# Side-chain requirements of a minibinder for a streptococcal glycosyltransferase

The target is a glycosyltransferase from Streptococcus, or possibly one domain of it.

Target sequence: MKVNILMSTYNGQQFLAEQIRSIQDQSYTDWTLFIRDDGSSDNTKEILKDFEHQDSRIHLIDSDKSDNLGVIKSFHKLVNHHRADYYFFSDQDDVWLPNKLELSLKEAQNYLADLPLMVYM

Starting binder sequence: QRFKLQEAIIRFKPDDDDDDDDELLRALADIALEISAIFPDNLPQLQDISFSVSFDDITYSVHLDPDGNVVVTSDESTEPRLFRIVR

Computed backbone of the complex, before any changes:
């Protein structure tokens, strides 16, 4: 079972590190975090590079580009970058409770696998 | 309280050889974004509306069928795609 977490960032230096740490602190640990920076001008890209270096589950995409695509197109690139069984979305500034992944994955298992599923928690 | 993108989880394994599945996955992400913008209330209220979104020159129509499934069609596809939204 492959779990992808998708995050788009833009000028997030104030809260970004706390957000990523809340993902690193999840009770469910078998995830991959893909992050696309949408053309930040603050310290966001430096913060992201540090996290990618220290945690092998964290990957930056389009790091050699500076395009500001907007949130919709940024998530398009993220969602199609690597295929998974589950796709989670993260804001850069709304920290996760420690059991969010665990509880969300458990809830999704209560629904048949006959159709693509979207769960709002 | 409004819906937020991070409250949405998608379970969908696209077929590696099916470009239509890649398009559906993008559409699901776009629908999650639009729900957070259009419907600040609980998902059961989606039954009262249908809407269209356009991304990359593809238009997606979203509505409920009589069985309560969310139906997505695109102007590039002649076949509707079904998925389930729950809370």
């Amino acid at each position: 079972m492959k779990v992808n977490i998708l995050m788009s960032t833009y000028n997030g230096q104030q809260f970004l590190a706390e957000q990523i740490r809340s993902i690193q602190d999840q009770s469910y640990t078998d995830w991959t975090l893909f992050i696309r920076d949408d053309g930040s001008s603050d310290n966001t890209k430096e913060i992201l590079k540090d996290f990618e270096h220290q945690d092998s589950r964290i990957h930056l995409i389009d790091s050699d580009k500076s395009d500001n695509l907007g949130v919709i197109k940024s998530f398009h690139k993220l969602v199609n970058h690597h295929r998974a069984d589950y796709y989670f979305f993260s804001d850069q500034d709304d920290v996760w409770l420690p059991n969010k992944l665990e509880l969300s994955l458990k809830e999704a298992q209560n629904y048949l696998a006959d159709l693509p599923l979207m769960v709002y928690m | 309280q409004r819906f937020k993108l991070q409250e949405a989880i998608i379970r969908f394994k696209p077929d590696d050889d099916d470009d239509d599945d890649d398009e559906l996955l993008r559409a699901l992400a776009d629908i999650a974004l639009e729900i957070s913008a259009i419907f600040p209330d609980n998902l059961p209220q989606l039954q009262d509306i249908s809407f269209s979104v356009s991304f990359d020159d593809i238009t997606y129509s979203v509505h409920l069928d009589p069985d309560g499934n969310v139906v997505v069609t695109s102007d590039e596809s002649t076949e509707p795609r079904l998925f389930r939204i729950v809370r």

Nothing here is measured in the laboratory: the structures are predicted, and each mutation's effect is judged by computation alone.

## 1. Q6R and L43V

The calculation strongly disfavors Q6R with L43V, leaving the starting design as the running best. Binder loop residue Q6 hydrogen-bonds to target W96 and the backbone of D91 and D94, while binder L43 has no stable contact. Arginine might seem suited to these acidic neighbours, but the variant cannot be placed reliably on the target, so the cause is unclear.

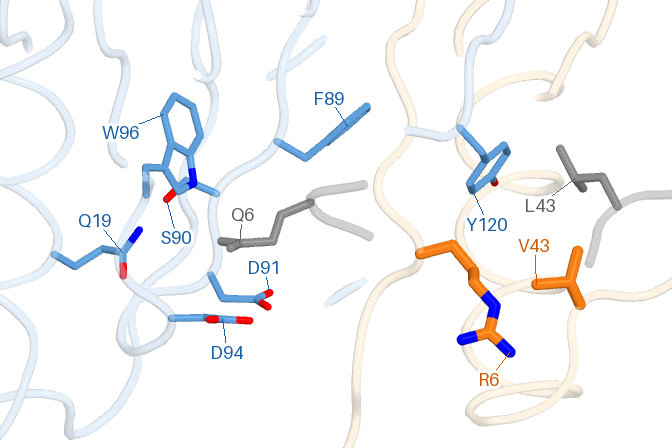
Q6R and L43V overlaid on the earlier pose, with old side chains gray, new ones orange and target residues, including D91, D94, W96 and Y120, blue. Each close-up shows one of several predicted models, with close polar atoms joined by dashes; only those that persist from model to model count as bonds in the text.

## 2. D22Y and R84M

D22Y with R84M is heavily disfavored and is dropped. Binder D22, in the first helix, forms a salt bridge with target R83, and binder R84, in the fifth strand, forms another with target D114. Neither replacement carries a charge. Losing these pairings is a plausible cause, although no dependable model of the complex emerges.

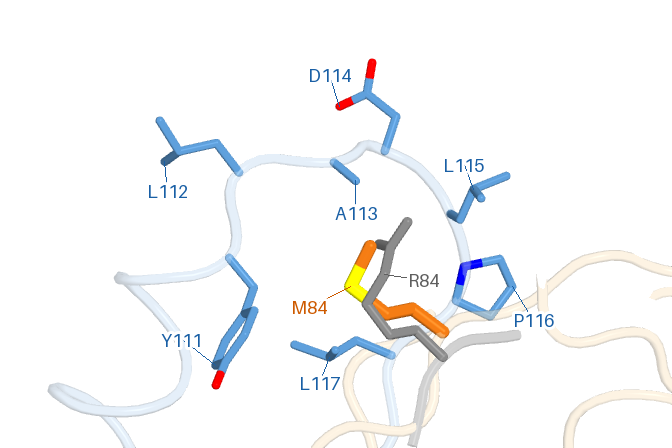
R84M beside target residues Y111, D114, P116 and L117.

## 3. A8K and D22N

Combining A8K with D22N gives a strongly disfavored variant, which is not kept. Binder A8 rests against target Y120, where a long, charged lysine may fit poorly. Asparagine preserves the size of binder D22 but not the charge that pairs with target R83. The variant's placement is too uncertain to distinguish these explanations.

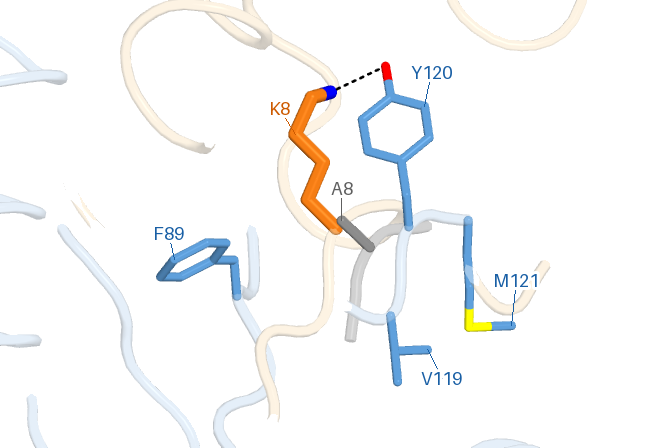
A8K with target residues F89, V119, Y120 and M121.

## 4. F12Q and R84Y

F12Q and R84Y are disfavored by a wide margin, so the starting design stands. Binder F12 lies against target P116, a nonpolar contact for which glutamine is less suited, and tyrosine cannot reproduce the salt bridge from binder R84 to target D114. Either loss could matter, but the prediction settles on no trustworthy arrangement.

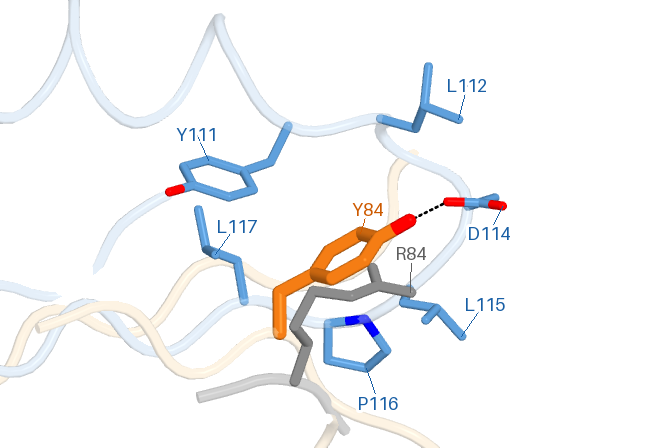
R84Y near target residues Y111, D114, L115 and L117.

## 5. R11S, R26I and V86I

The calculation sharply disfavors R11S, R26I and V86I together, and none is retained. Binder R11, in the first strand, hydrogen-bonds to the backbone of target A108, Y111 and L112, probably beyond a serine's reach. Isoleucine cannot supply the side-chain hydrogen bond that binder R26 offers target N80, while V86I adds bulk beside target Y111, L117 and V119. Without a reliable pose, none can be singled out.

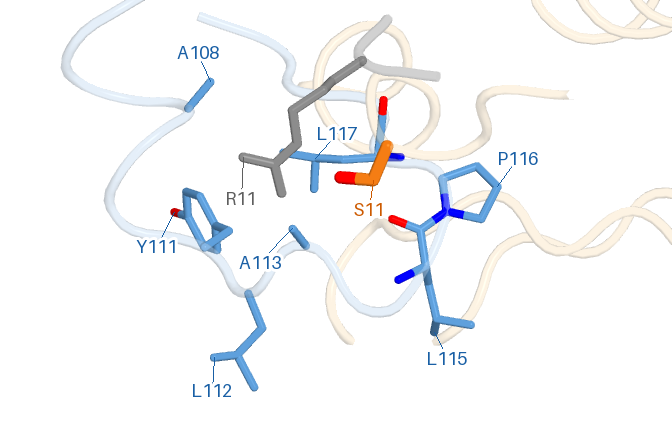
R11S superimposed on the earlier pose, with target residues A108, Y111, L112 and L117.

## 6. Q1P and F83I

Q1P with F83I is favored by the calculation and becomes the running best. Binder position 1 makes no lasting contact in either form, and binder I83 sits against target P116 as the phenylalanine did. Nearby, binder R84 gains contact with target L115, while binder V86 loses it with target L117. The smaller, branched side chain may let this segment settle differently, but the contacts do not clearly explain the gain.

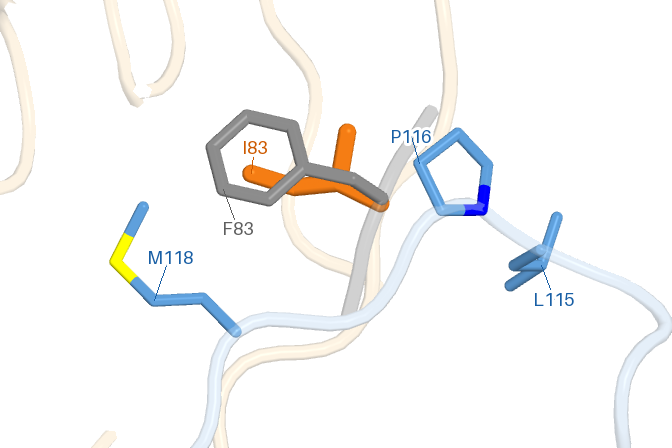
F83I alongside target residues L115, P116 and M118.

## 7. L5Y, D30T and A32S

The calculation favors L5Y, D30T and A32S, and all three are carried forward. Binder L5 is in contact with target F75 and F89, whereas Y5 only grazes target D91. In the binder helix, T30 keeps the hydrogen bond to target H76, and S32 makes only faint contact where alanine engaged target M118 and Y120.

Elsewhere, binder R26 gains a backbone hydrogen bond to target H76 and binder L33 reaches target F75, while binder Q6 loses its bonds to the backbone of target D91 and D94. The benefit may therefore come from reseating the helix, since the mutated residues themselves gain little.

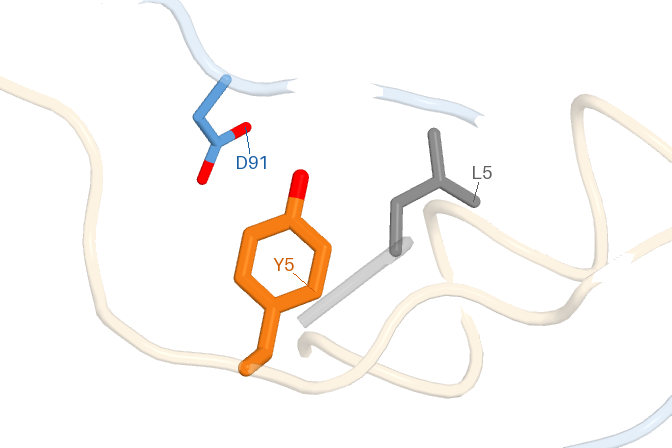
L5Y near target D91, with the old binder overlaid on the new pose.

## 8. E7D and Y60W

E7D with Y60W is neither favored nor disfavored, and the running best is unchanged. Binder position 7 exchanges contact with target F89 for a backbone hydrogen bond to target M121. Binder Y60, in the third strand, only brushes target H76, and tryptophan finds no consistent partner. Binder F55 and D56 lose some packing around target I72 and K73, without apparent net cost.

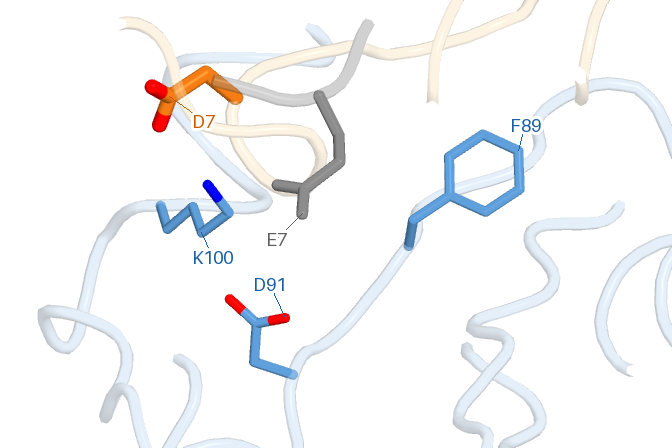
E7D with target residues F89, D91 and K100.

## 9. I9M and L33F

Together, I9M and L33F are favored, giving a new running best. In the binder's first strand, M9 keeps the backbone bond to target V119 and the packing against F88, S104 and V119, while trading target M121 for Y86. In the binder helix, F33 retains target I72 and F75 and adds F89.

A flexible methionine and a broader aromatic ring plausibly fill these largely hydrophobic surfaces better, though their contributions cannot be separated. Binder K13 also gains a salt bridge to target D85.

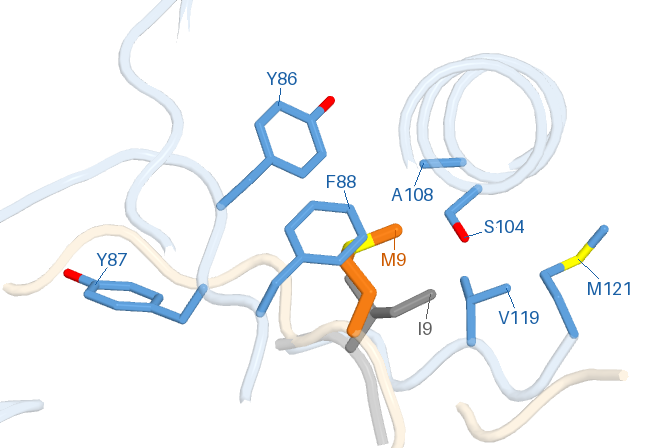
I9M among target residues Y86, F88, S104, V119 and M121.

## 10. R11F and L82I

R11F with L82I is disfavored and is set aside. Binder F11 preserves the backbone pairing with target L117 and lies against D85, Y86 and A113, but its ring cannot donate arginine's hydrogen bonds to the backbone of target A108, Y111 and L112. Binder I82 touches target L115 just as leucine does, making position 11 the likelier source of the loss.

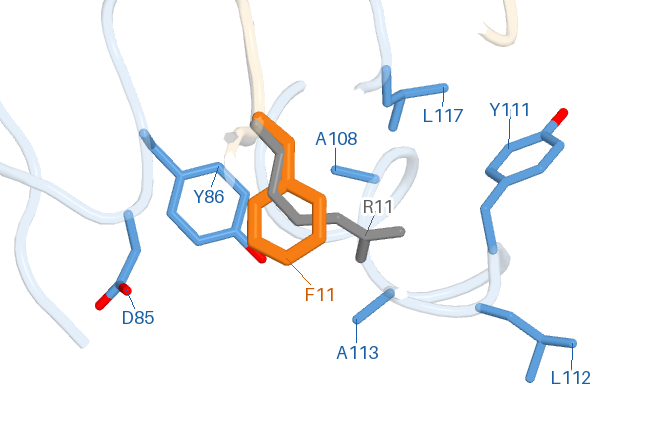
R11F with target residues Y86, A108, Y111, L112 and L117.

## 11. E7P, F12Y and A29V

The calculation disfavors E7P, F12Y and A29V, so the running best holds. Binder P7 meets target F89 and removes a negative charge near target D91, and binder Y12 keeps the phenylalanine's contacts with target D85 and P116. In the helix, binder V29 adds target H76 and V79 to its contact with F89, but binder L28, S32 and F33 each lose packing. Valine may wedge the helix away from its seat.

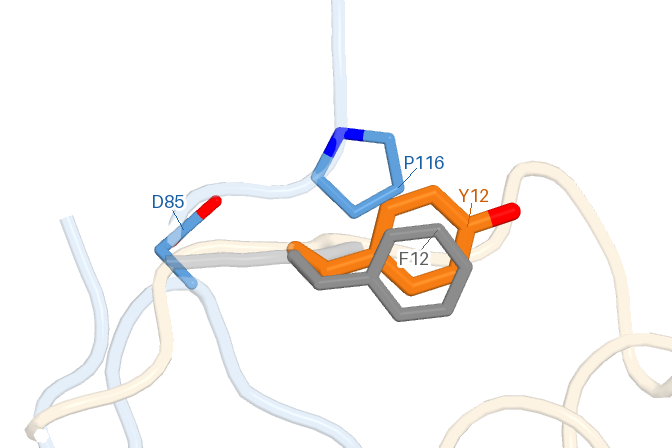
F12Y beside target residues D85 and P116.

## 12. D16T and L25Y

D16T with L25Y is strongly disfavored and goes no further. Binder D16 has only a marginal contact with target R83, which threonine loses. Binder L25 nestles against target V79 and Y87, whereas Y25 has no persistent contact, and binder A8, I10 and K13 lose interactions too. The larger, more polar tyrosine probably fits the leucine's site poorly and disturbs the wider interface.

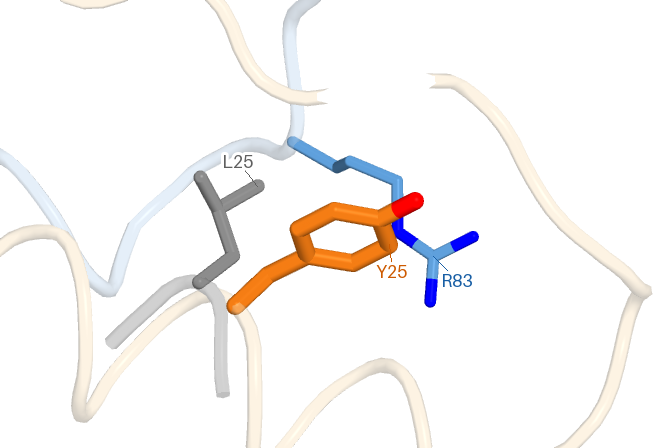
L25Y and target R83, with the old binder superimposed on the new pose.

## 13. A29V and I31L

Pairing A29V with I31L is disfavored, and neither is adopted. Binder V29 touches target F75, H76 and V79 as well as F89, while L31 loosens the contact that binder I31 makes with target M118. As in variant 11, binder L28 loses target P116 and binder F33 loses target F89. The repetition suggests that extra bulk at position 29 displaces its neighbours, although A29V is not tested alone.

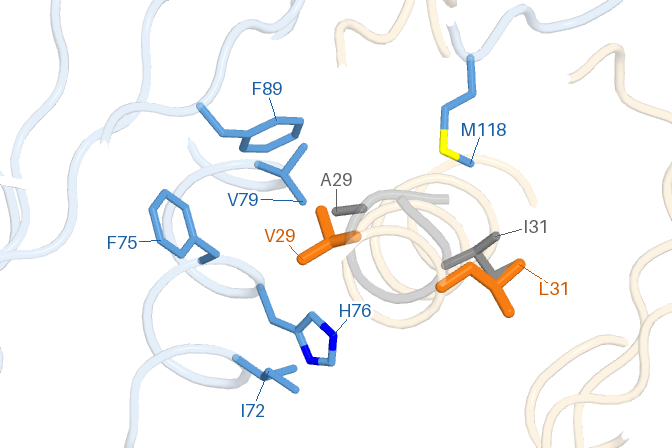
A29V and I31L with target residues F75, H76, V79, F89 and M118.

## 14. P14F and V86A

The calculation is essentially indifferent to P14F with V86A, and the running best stays. Binder position 14 leans on target R83 with either side chain. Binder A86 gives up packing against target L117 and V119 but keeps Y111 and the backbone bonds to M118 and Y120. Strand pairing may matter more here than side-chain size.

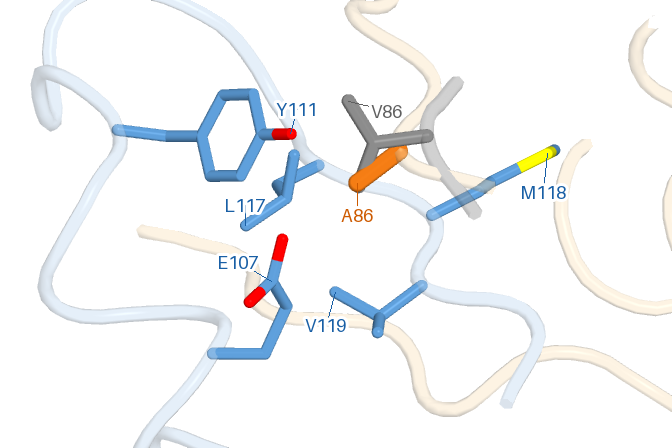
V86A near target residues Y111, L117, M118 and V119.

## 15. Q6T, R11V and D15R

Q6T, R11V and D15R are heavily disfavored as a set and are discarded. Binder T6 gains contacts with target S90, D91, D94 and K100, and binder position 15 loses only a glancing contact with target R83. Binder V11 keeps target Y86 and L117 but forfeits the hydrogen bonds to the backbone of A108, Y111 and L112. That loss is a likely contributor, though it does not explain why the penalty exceeds that of variant 10.

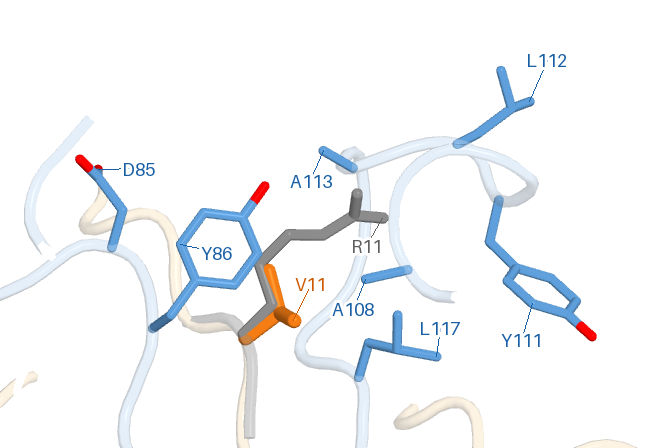
R11V beside target residues Y86, A108, Y111, L112 and L117.

## 16. R11Q and R26E

The variant carrying R11Q and R26E is disfavored and does not replace the running best. Binder Q11 hydrogen-bonds to target Y86 in place of the backbone of A108, Y111 and L112. Binder E26 retains hydrogen bonds to target H76 and N80, losing only its packing against N80. Polarity alone seems insufficient at position 11, where arginine offers both length and a charged hydrogen-bond donor.

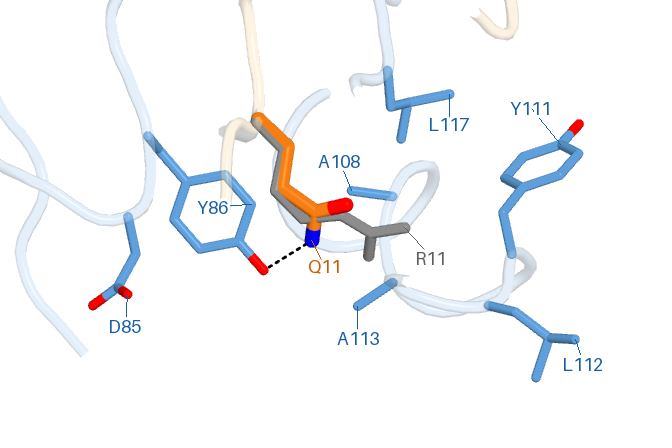
R11Q among target residues Y86, A108, Y111, L112 and L117.

## 17. I10N, R11W and V86F

The calculation strongly disfavors I10N, R11W and V86F, and the running best is retained. Asparagine puts a polar group where binder I10 meets target Y87 and F89. Tryptophan is unlikely to reproduce the hydrogen bonds of binder R11, and phenylalanine at binder position 86 may crowd target Y111, L117 and V119. These remain inferences, because no credible pose is obtained.

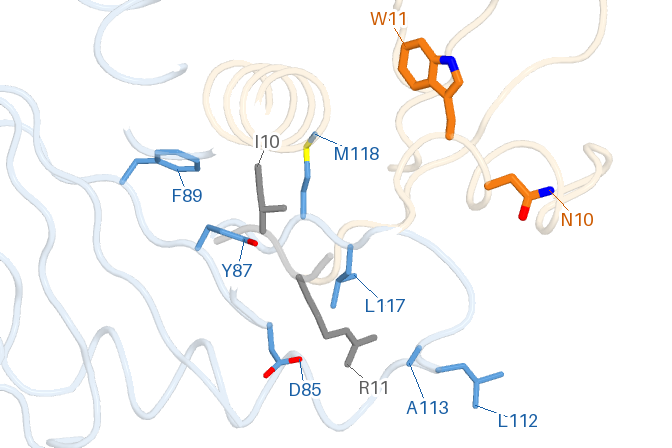
R11W and I10N overlaid on the earlier pose, with target residues Y87, F89, L112 and L117.

## The best design and what the predictions favor

Variant 9 is the best design overall and is strongly favored over the start. It carries Q1P, L5Y, I9M, D30T, A32S, L33F and F83I.

Final binder sequence: PRFKYQEAMIRFKPDDDDDDDDELLRALATISFEISAIFPDNLPQLQDISFSVSFDDITYSVHLDPDGNVVVTSDESTEPRLIRIVR

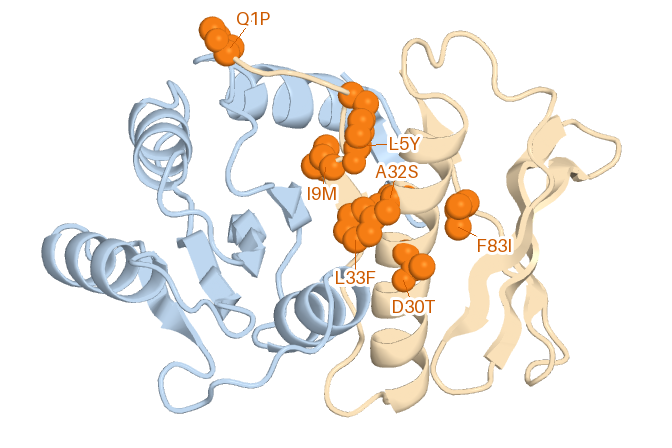
The final complex, with the target pale blue, the binder pale orange and side chains that differ from the start as orange spheres.

The predictions favor a binder that pairs its backbone with the target's strands. Binder residues 9 to 12 bond to target D85, Y87, L117 and V119, and binder residues 84 and 86 to target P116, M118 and Y120. Hydrophobic side chains accompany this pairing: methionine at binder position 9 and isoleucine at 10, 83 and 85, with valine or, apparently, alanine at 86.

Along the binder helix, the favored pattern is leucine at 25, a small alanine at 29 and phenylalanine at 33, covering target I72, F75, V79, Y87 and F89. Beside them, binder R26 and T30 provide hydrogen bonds to target N80 and H76.

Among charged residues, binder R11 has the most consistent support: every variant replacing it is disfavored, though always alongside other mutations. With the same caveat, the predictions favor an acid at binder position 22, facing target R83, and arginine at 84, facing target D114.

For predicted affinity, the changes to avoid are removing those charges, making binder position 10 polar, and enlarging positions 25 or 29. A side chain that touches more of the target may still be a poor choice if its neighbours lose their own contacts.